Researcher: The target is a GIY-YIG nuclease family protein, or possibly one domain of it: MGQSQWYVYLLRGRQRRFYCGITTDLERRVWEHNNDQSRASKCAWACRPLVLVWSTPAESRAEASRIEARIKRLRRPQKQQLVKGELQLKDLTG

The starting binder is a nanobody, numbered sequentially rather than by an antibody scheme: EVQLVESGGGLVQAGDSLRLSCTASGRTLSGYWVAWFRQAPGKEREFVSVIVFGVGLTDYADSVRGRFSISADSAKNTVYLQMNSLKPEDTAVYYCAVTESGGFAGVRSGKADFHWGQGTQVTVSS

Here is the predicted structure of the unmutated complex.
Amino acid sequence: MGQSQWYVYLLRGRQRRFYCGITTDLERRVWEHNNDQSRASKCAWACRPLVLVWSTPAESRAEASRIEARIKRLRRPQKQQLVKGELQLKDLTG
Amino acid sequence: EVQLVESGGGLVQAGDSLRLSCTASGRTLSGYWVAWFRQAPGKEREFVSVIVFGVGLTDYADSVRGRFSISADSAKNTVYLQMNSLKPEDTAVYYCAVTESGGFAGVRSGKADFHWGQGTQVTVSS
């Protein structure tokens, strides 16, 4: 039984590169990207160390995937605005 | 809708400790960014600390790092701010604030879409 709460997250790595993903366990996933090459994405692994810089809960995996896709389409300046609170998730939906 | 109730403020002497509480009702805080801000008379509200509820990641303003500790109790839907080694400059109204979608930078700047509590007064006499 465990958590069914989905999250969308944004990590920042070396050279201010961003990685976006979804998970049911934020702390475990951040740890995996930094410490377990077999479970990390290739991009995230190459950009270590990674720091959680933004997250939001989602109602379902499908919703999390939709939000992830929208965030992945943002250019780096827009991702930075999202992280700084200058751009809100609600402004991206629609 | 979420309702926030801060408590634990009071009058203490420099060097003393206090623990502030922020209890939410109406909604579980799991996955929310929960922050403390403070505002001294005549000054702008400033960031104190943040925790990602249920996750446990934290950040602190430089002025309180090493003295204050933020923590969460998921069963009580409550966030605590343990304030040790209090100084007169810590005197302020302390506010709890929550947002679903956030980041450390957005929280620190106060620009996140927060729901705010009513505040609790902390007064530190020398």

Where do they meet?

Modeller: The target offers a strand running from Val51 to Pro57, strand residue Tyr7, helical Leu26, Glu27, Val83 and Lys84, and loop residues Gly85 and Glu86. All structures and binding effects here are inferred by computation, not observed.

Researcher: The nanobody's Ser101, in CDR3, hydrogen-bonds to target Thr56. Would you expect S101N to loosen its hold?

Modeller: Yes, the predicted hold loosens. The mutant cannot be placed reliably on the target, so any structural explanation would be a guess.

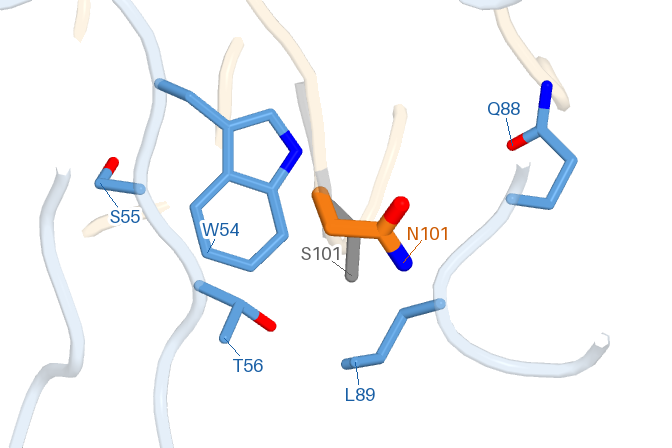
S101N near target Trp54, Ser55 and Thr56, with the old side chain gray, the new one orange and target residues blue. The close-ups each come from a single predicted structure, whose polar contacts are dashed; the description keeps to bonds found in a majority of the models.

Researcher: Does S101T, replacing that same serine, bind less well than the baseline?

Modeller: No, it is predicted to bind better and becomes the baseline. Threonine keeps the hydrogen bond and also nestles against target Trp54 and Thr56, probably helped by its extra methyl. The gain comes despite binder Ser30 losing a hydrogen bond to target Tyr7, and binder Asp113 its salt bridge with target Lys90.

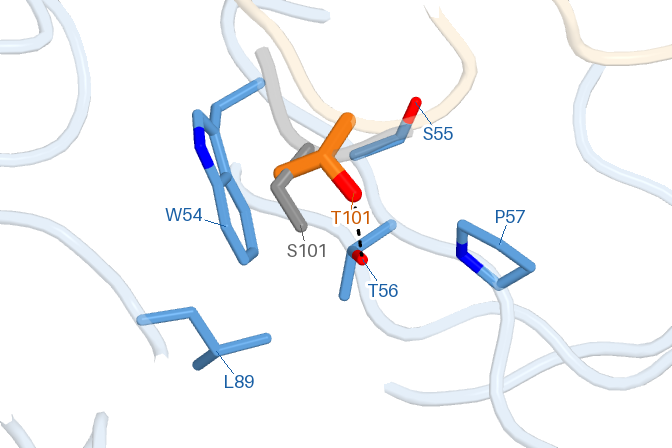
S101T beside target Trp54, Ser55, Thr56 and Pro57.

Researcher: Leu57 in CDR2 rests against target Leu52. Is binding up, down or flat after L57S?

Modeller: Up, by the prediction, so the baseline is now L57S/S101T. Serine makes no lasting contact with the target. The leucine is evidently dispensable, but the contacts don't explain the gain.

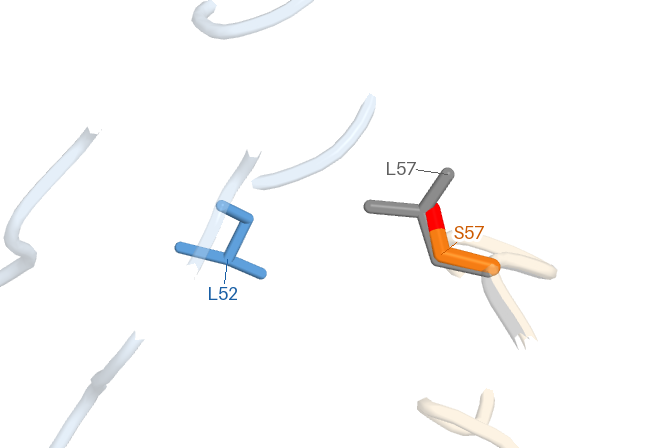
L57S with target Leu52.

Researcher: Glu100 in CDR3 lies against target Pro57. Would you expect E100L to weaken the grip?

Modeller: No, the modelled grip is about the same, and the baseline keeps glutamate. Leucine touches the same proline, suggesting that this contact needs only a stretch of carbon chain, whatever the charge.

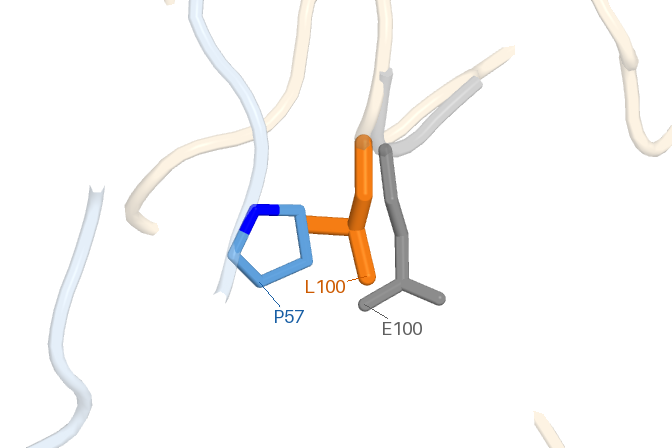
E100L next to target Pro57.

Researcher: Binder Thr101 touches target Trp54 and hydrogen-bonds to Thr56. Does the reversion T101S bind less well?

Modeller: Yes, less well in the predictions. Serine still touches and hydrogen-bonds to Thr56 but loses Trp54, which supports a role for the methyl.

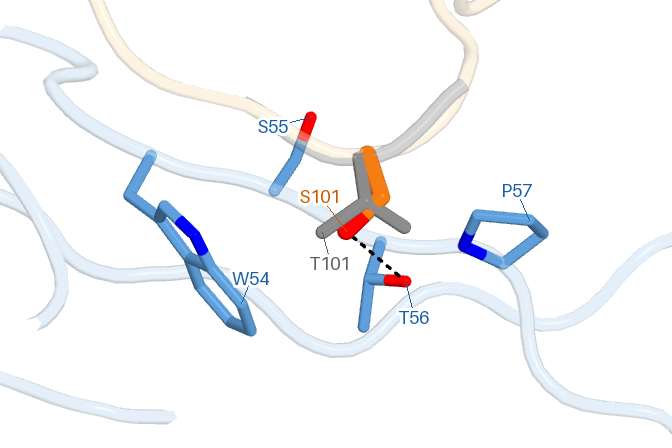
T101S alongside the target strand from Trp54 to Pro57.

Researcher: Gly102 in CDR3 makes a backbone-to-backbone hydrogen bond with target Ser55. Up, down or flat for G102D?

Modeller: Predicted binding is sharply down. That bond survives, but binder Ala105 and Gly106 lose their contacts with target Val83, and binder Val55 leaves target Glu27. A side chain here may displace the loop.

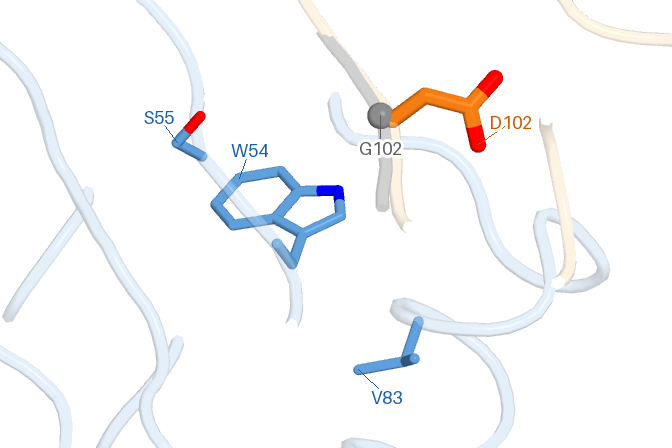
G102D with target Trp54, Ser55 and Val83.

Researcher: Would you expect a looser hold from T101N, replacing the threonine that meets target Trp54 and Thr56?

Modeller: Yes, it is expected to loosen. Asparagine only grazes the strand, although binder Phe104 gains a backbone hydrogen bond with target Val53. The longer amide probably cannot reproduce threonine's close fit.

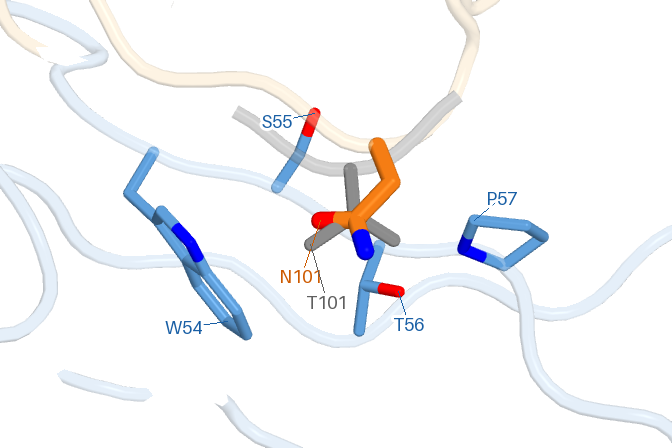
T101N near target Trp54, Ser55, Thr56 and Pro57.

Researcher: Does G102V, at the glycine bonded to target Ser55, bind less well than the baseline?

Modeller: Yes, far less well, as computed. The backbone bond remains, but binder Thr101 loses target Trp54, binder Lys111 loses target Gly85, and binder Ser30 loses its backbone bond to target Tyr7. Since uncharged valine also suffers, size or backbone freedom seems to matter more than charge.

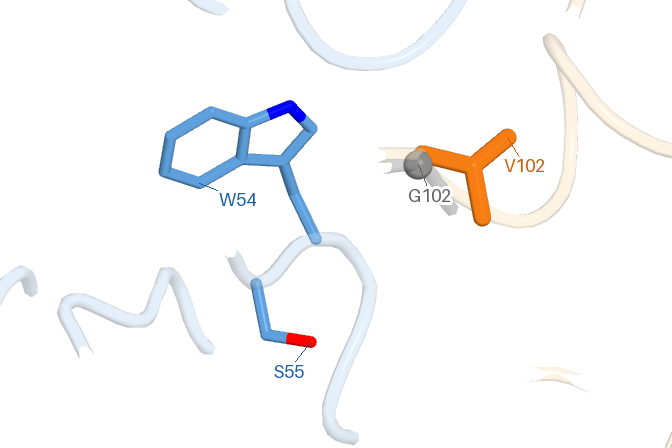
G102V beside target Trp54 and Ser55.

Researcher: Trp33 in CDR1 covers target Leu52, Val53 and Trp54 and hydrogen-bonds to Ser55. Which way does binding go with W33L?

Modeller: Steeply down, in the model. Leucine merely brushes Ser55. It has neither the indole's broad face nor its hydrogen-bond donor, and both losses probably count.

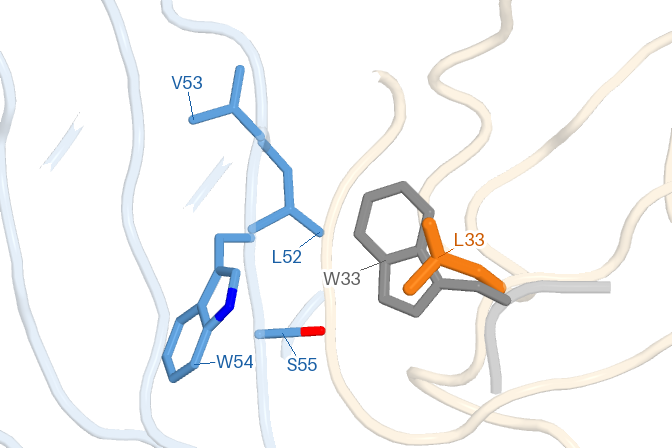
W33L with the target strand from Leu52 to Ser55.

Researcher: Would you expect G102W to loosen the hold, given the glycine's backbone pairing with target Ser55?

Modeller: Yes, the predicted loss is large. Tryptophan keeps the pairing and reaches target Gly85, while binder Lys111 loses both Gly85 and its salt bridge with target Glu86. The new contact apparently cannot repay the cost of adding a side chain.

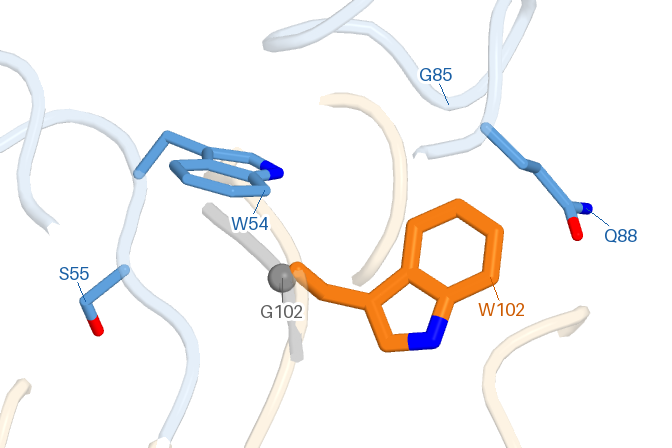
G102W among target Trp54, Ser55, Gly85 and Gln88.

Researcher: Val55 in CDR2 sits against target Leu26, Glu27 and Leu52. Is V55W a poorer binder than the baseline?

Modeller: Yes, it is predicted to be poorer. Tryptophan keeps those neighbours and adds target Val30, so touching more need not help. The ring may be too bulky to settle comfortably against the helix.

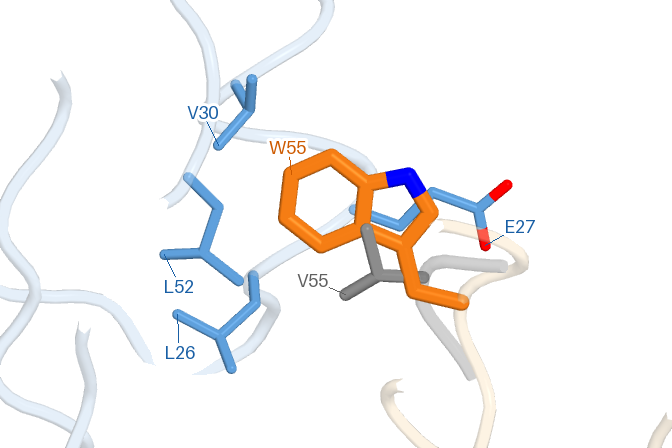
V55W with target Leu26, Glu27, Val30 and Leu52.

Researcher: The nanobody's Val52, in CDR2, touches the target's Leu52. Up, down or flat after V52L?

Modeller: Roughly flat, as modelled, so valine stays. The new leucine keeps that contact while binder Val55 loses its own with target Leu52. The two hydrophobic side chains may be sharing limited space.

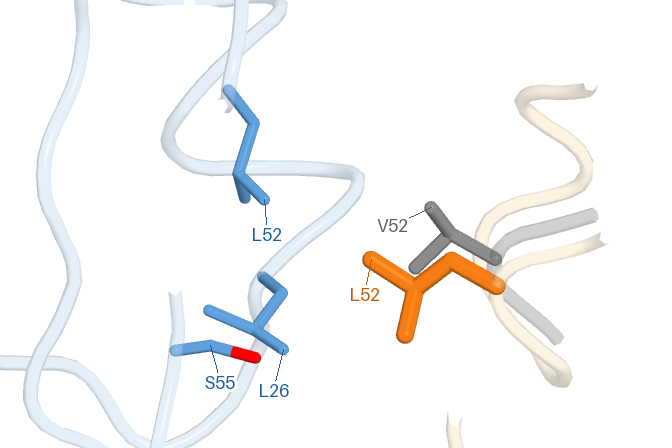
V52L near target Leu26, Leu52 and Ser55.

Researcher: Would you expect T101V to weaken binding, at the threonine that touches target Trp54 and hydrogen-bonds to Thr56?

Modeller: Yes, predicted binding weakens greatly. Valine still lies against both residues but cannot make the hydrogen bond, and binder Lys111 leaves target Gly85. Because the two side chains have nearly the same shape, this points to the hydroxyl as important.

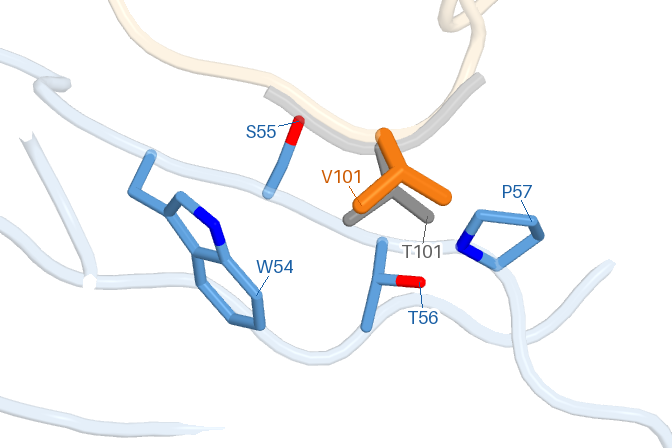
T101V beside target Trp54, Ser55, Thr56 and Pro57.

Researcher: Gly31 in CDR1 only skims target Tyr7, Leu26 and Ser55. Does G31D bind less well?

Modeller: Yes, it is expected to bind much less well. Aspartate hydrogen-bonds to Tyr7 and presses against it and Leu26, while binder Ser30 loses its backbone bond to Tyr7. Partly burying a charge beside leucine may be costly, or the loop may need glycine's flexibility.

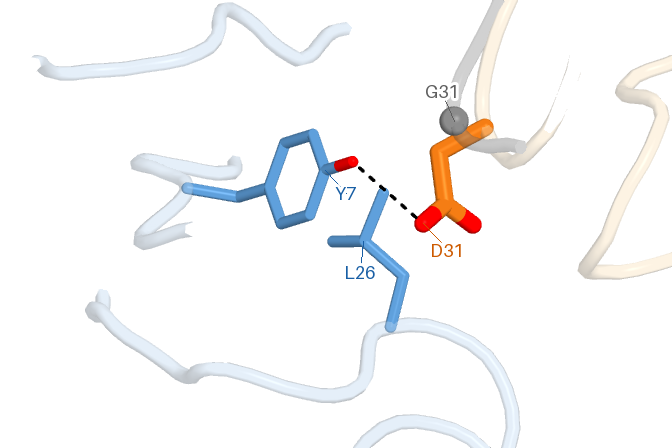
G31D with target Tyr7 and Leu26.

Researcher: And G102I, where the glycine's backbone meets target Ser55: up, down or flat?

Modeller: Far down in the predictions. The backbone bond persists, but binder Ala105 loses target Val83 and binder Lys111 loses target Gly85. Charged, branched and aromatic replacements all fare badly, which suggests the loop needs glycine's small size or backbone angles.

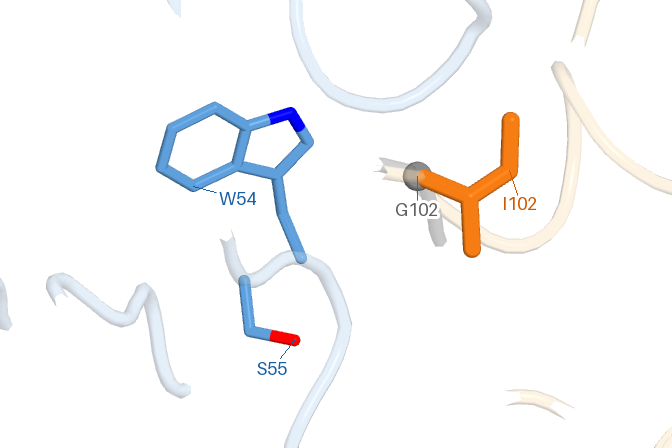
G102I next to target Trp54 and Ser55.

Researcher: Gly106 in CDR3 has a backbone-to-backbone hydrogen bond with target Val83. Would you expect G106L to loosen the hold?

Modeller: No, the predicted hold tightens, and this mutation joins the baseline. Leucine gives up that bond and only lightly touches target Val83, Lys84 and Gly85. Binder Lys111 also loses target Gly85 and the Glu86 salt bridge. The contacts don't account for the improvement, but they warn against blaming the earlier declines on Lys111 alone.

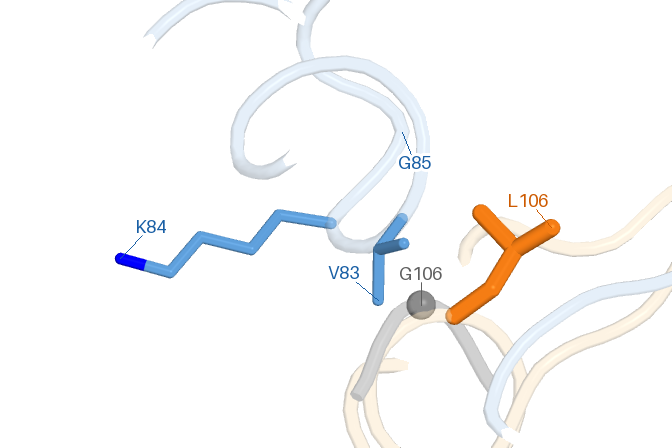
G106L near target Val83, Lys84 and Gly85.

Researcher: Which design is best overall?

Modeller: L57S/S101T/G106L, which has a confidently modelled interface and is predicted to bind far better than the start: EVQLVESGGGLVQAGDSLRLSCTASGRTLSGYWVAWFRQAPGKEREFVSVIVFGVGSTDYADSVRGRFSISADSAKNTVYLQMNSLKPEDTAVYYCAVTETGGFALVRSGKADFHWGQGTQVTVSS

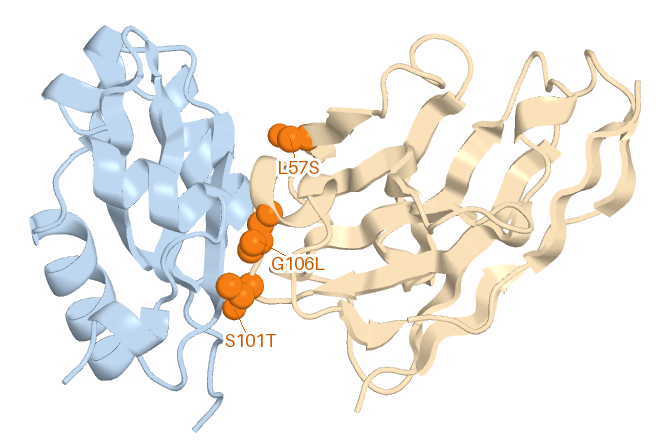
The final complex, with the target pale blue, the binder pale orange and the side chains that differ from the start as orange spheres.

Researcher: So what does this target want from a binder?

Modeller: The predictions favor a close fit along the target strand from Leu52 to Pro57. On the binder, that means Trp33 for a broad ring and a hydrogen bond, Thr101 for both hydroxyl and methyl, and Gly102 for backbone pairing with target Ser55. Compact hydrophobic residues suit binder positions 52 and 55, beside target Leu52 and Leu26. Binder Ser30 bonds to target Tyr7 through its backbone, and binder Ala105 rests on target Val83 and Lys84.

Leucine is tolerated at binder positions 52 and 100. Ser57 and Leu106 are favored for unclear reasons, and the starting salt bridges appear dispensable. The predictions argue against side chains at 102, aspartate at 31, tryptophan at 55, shrinking Trp33 to leucine, and giving up either of Thr101's features.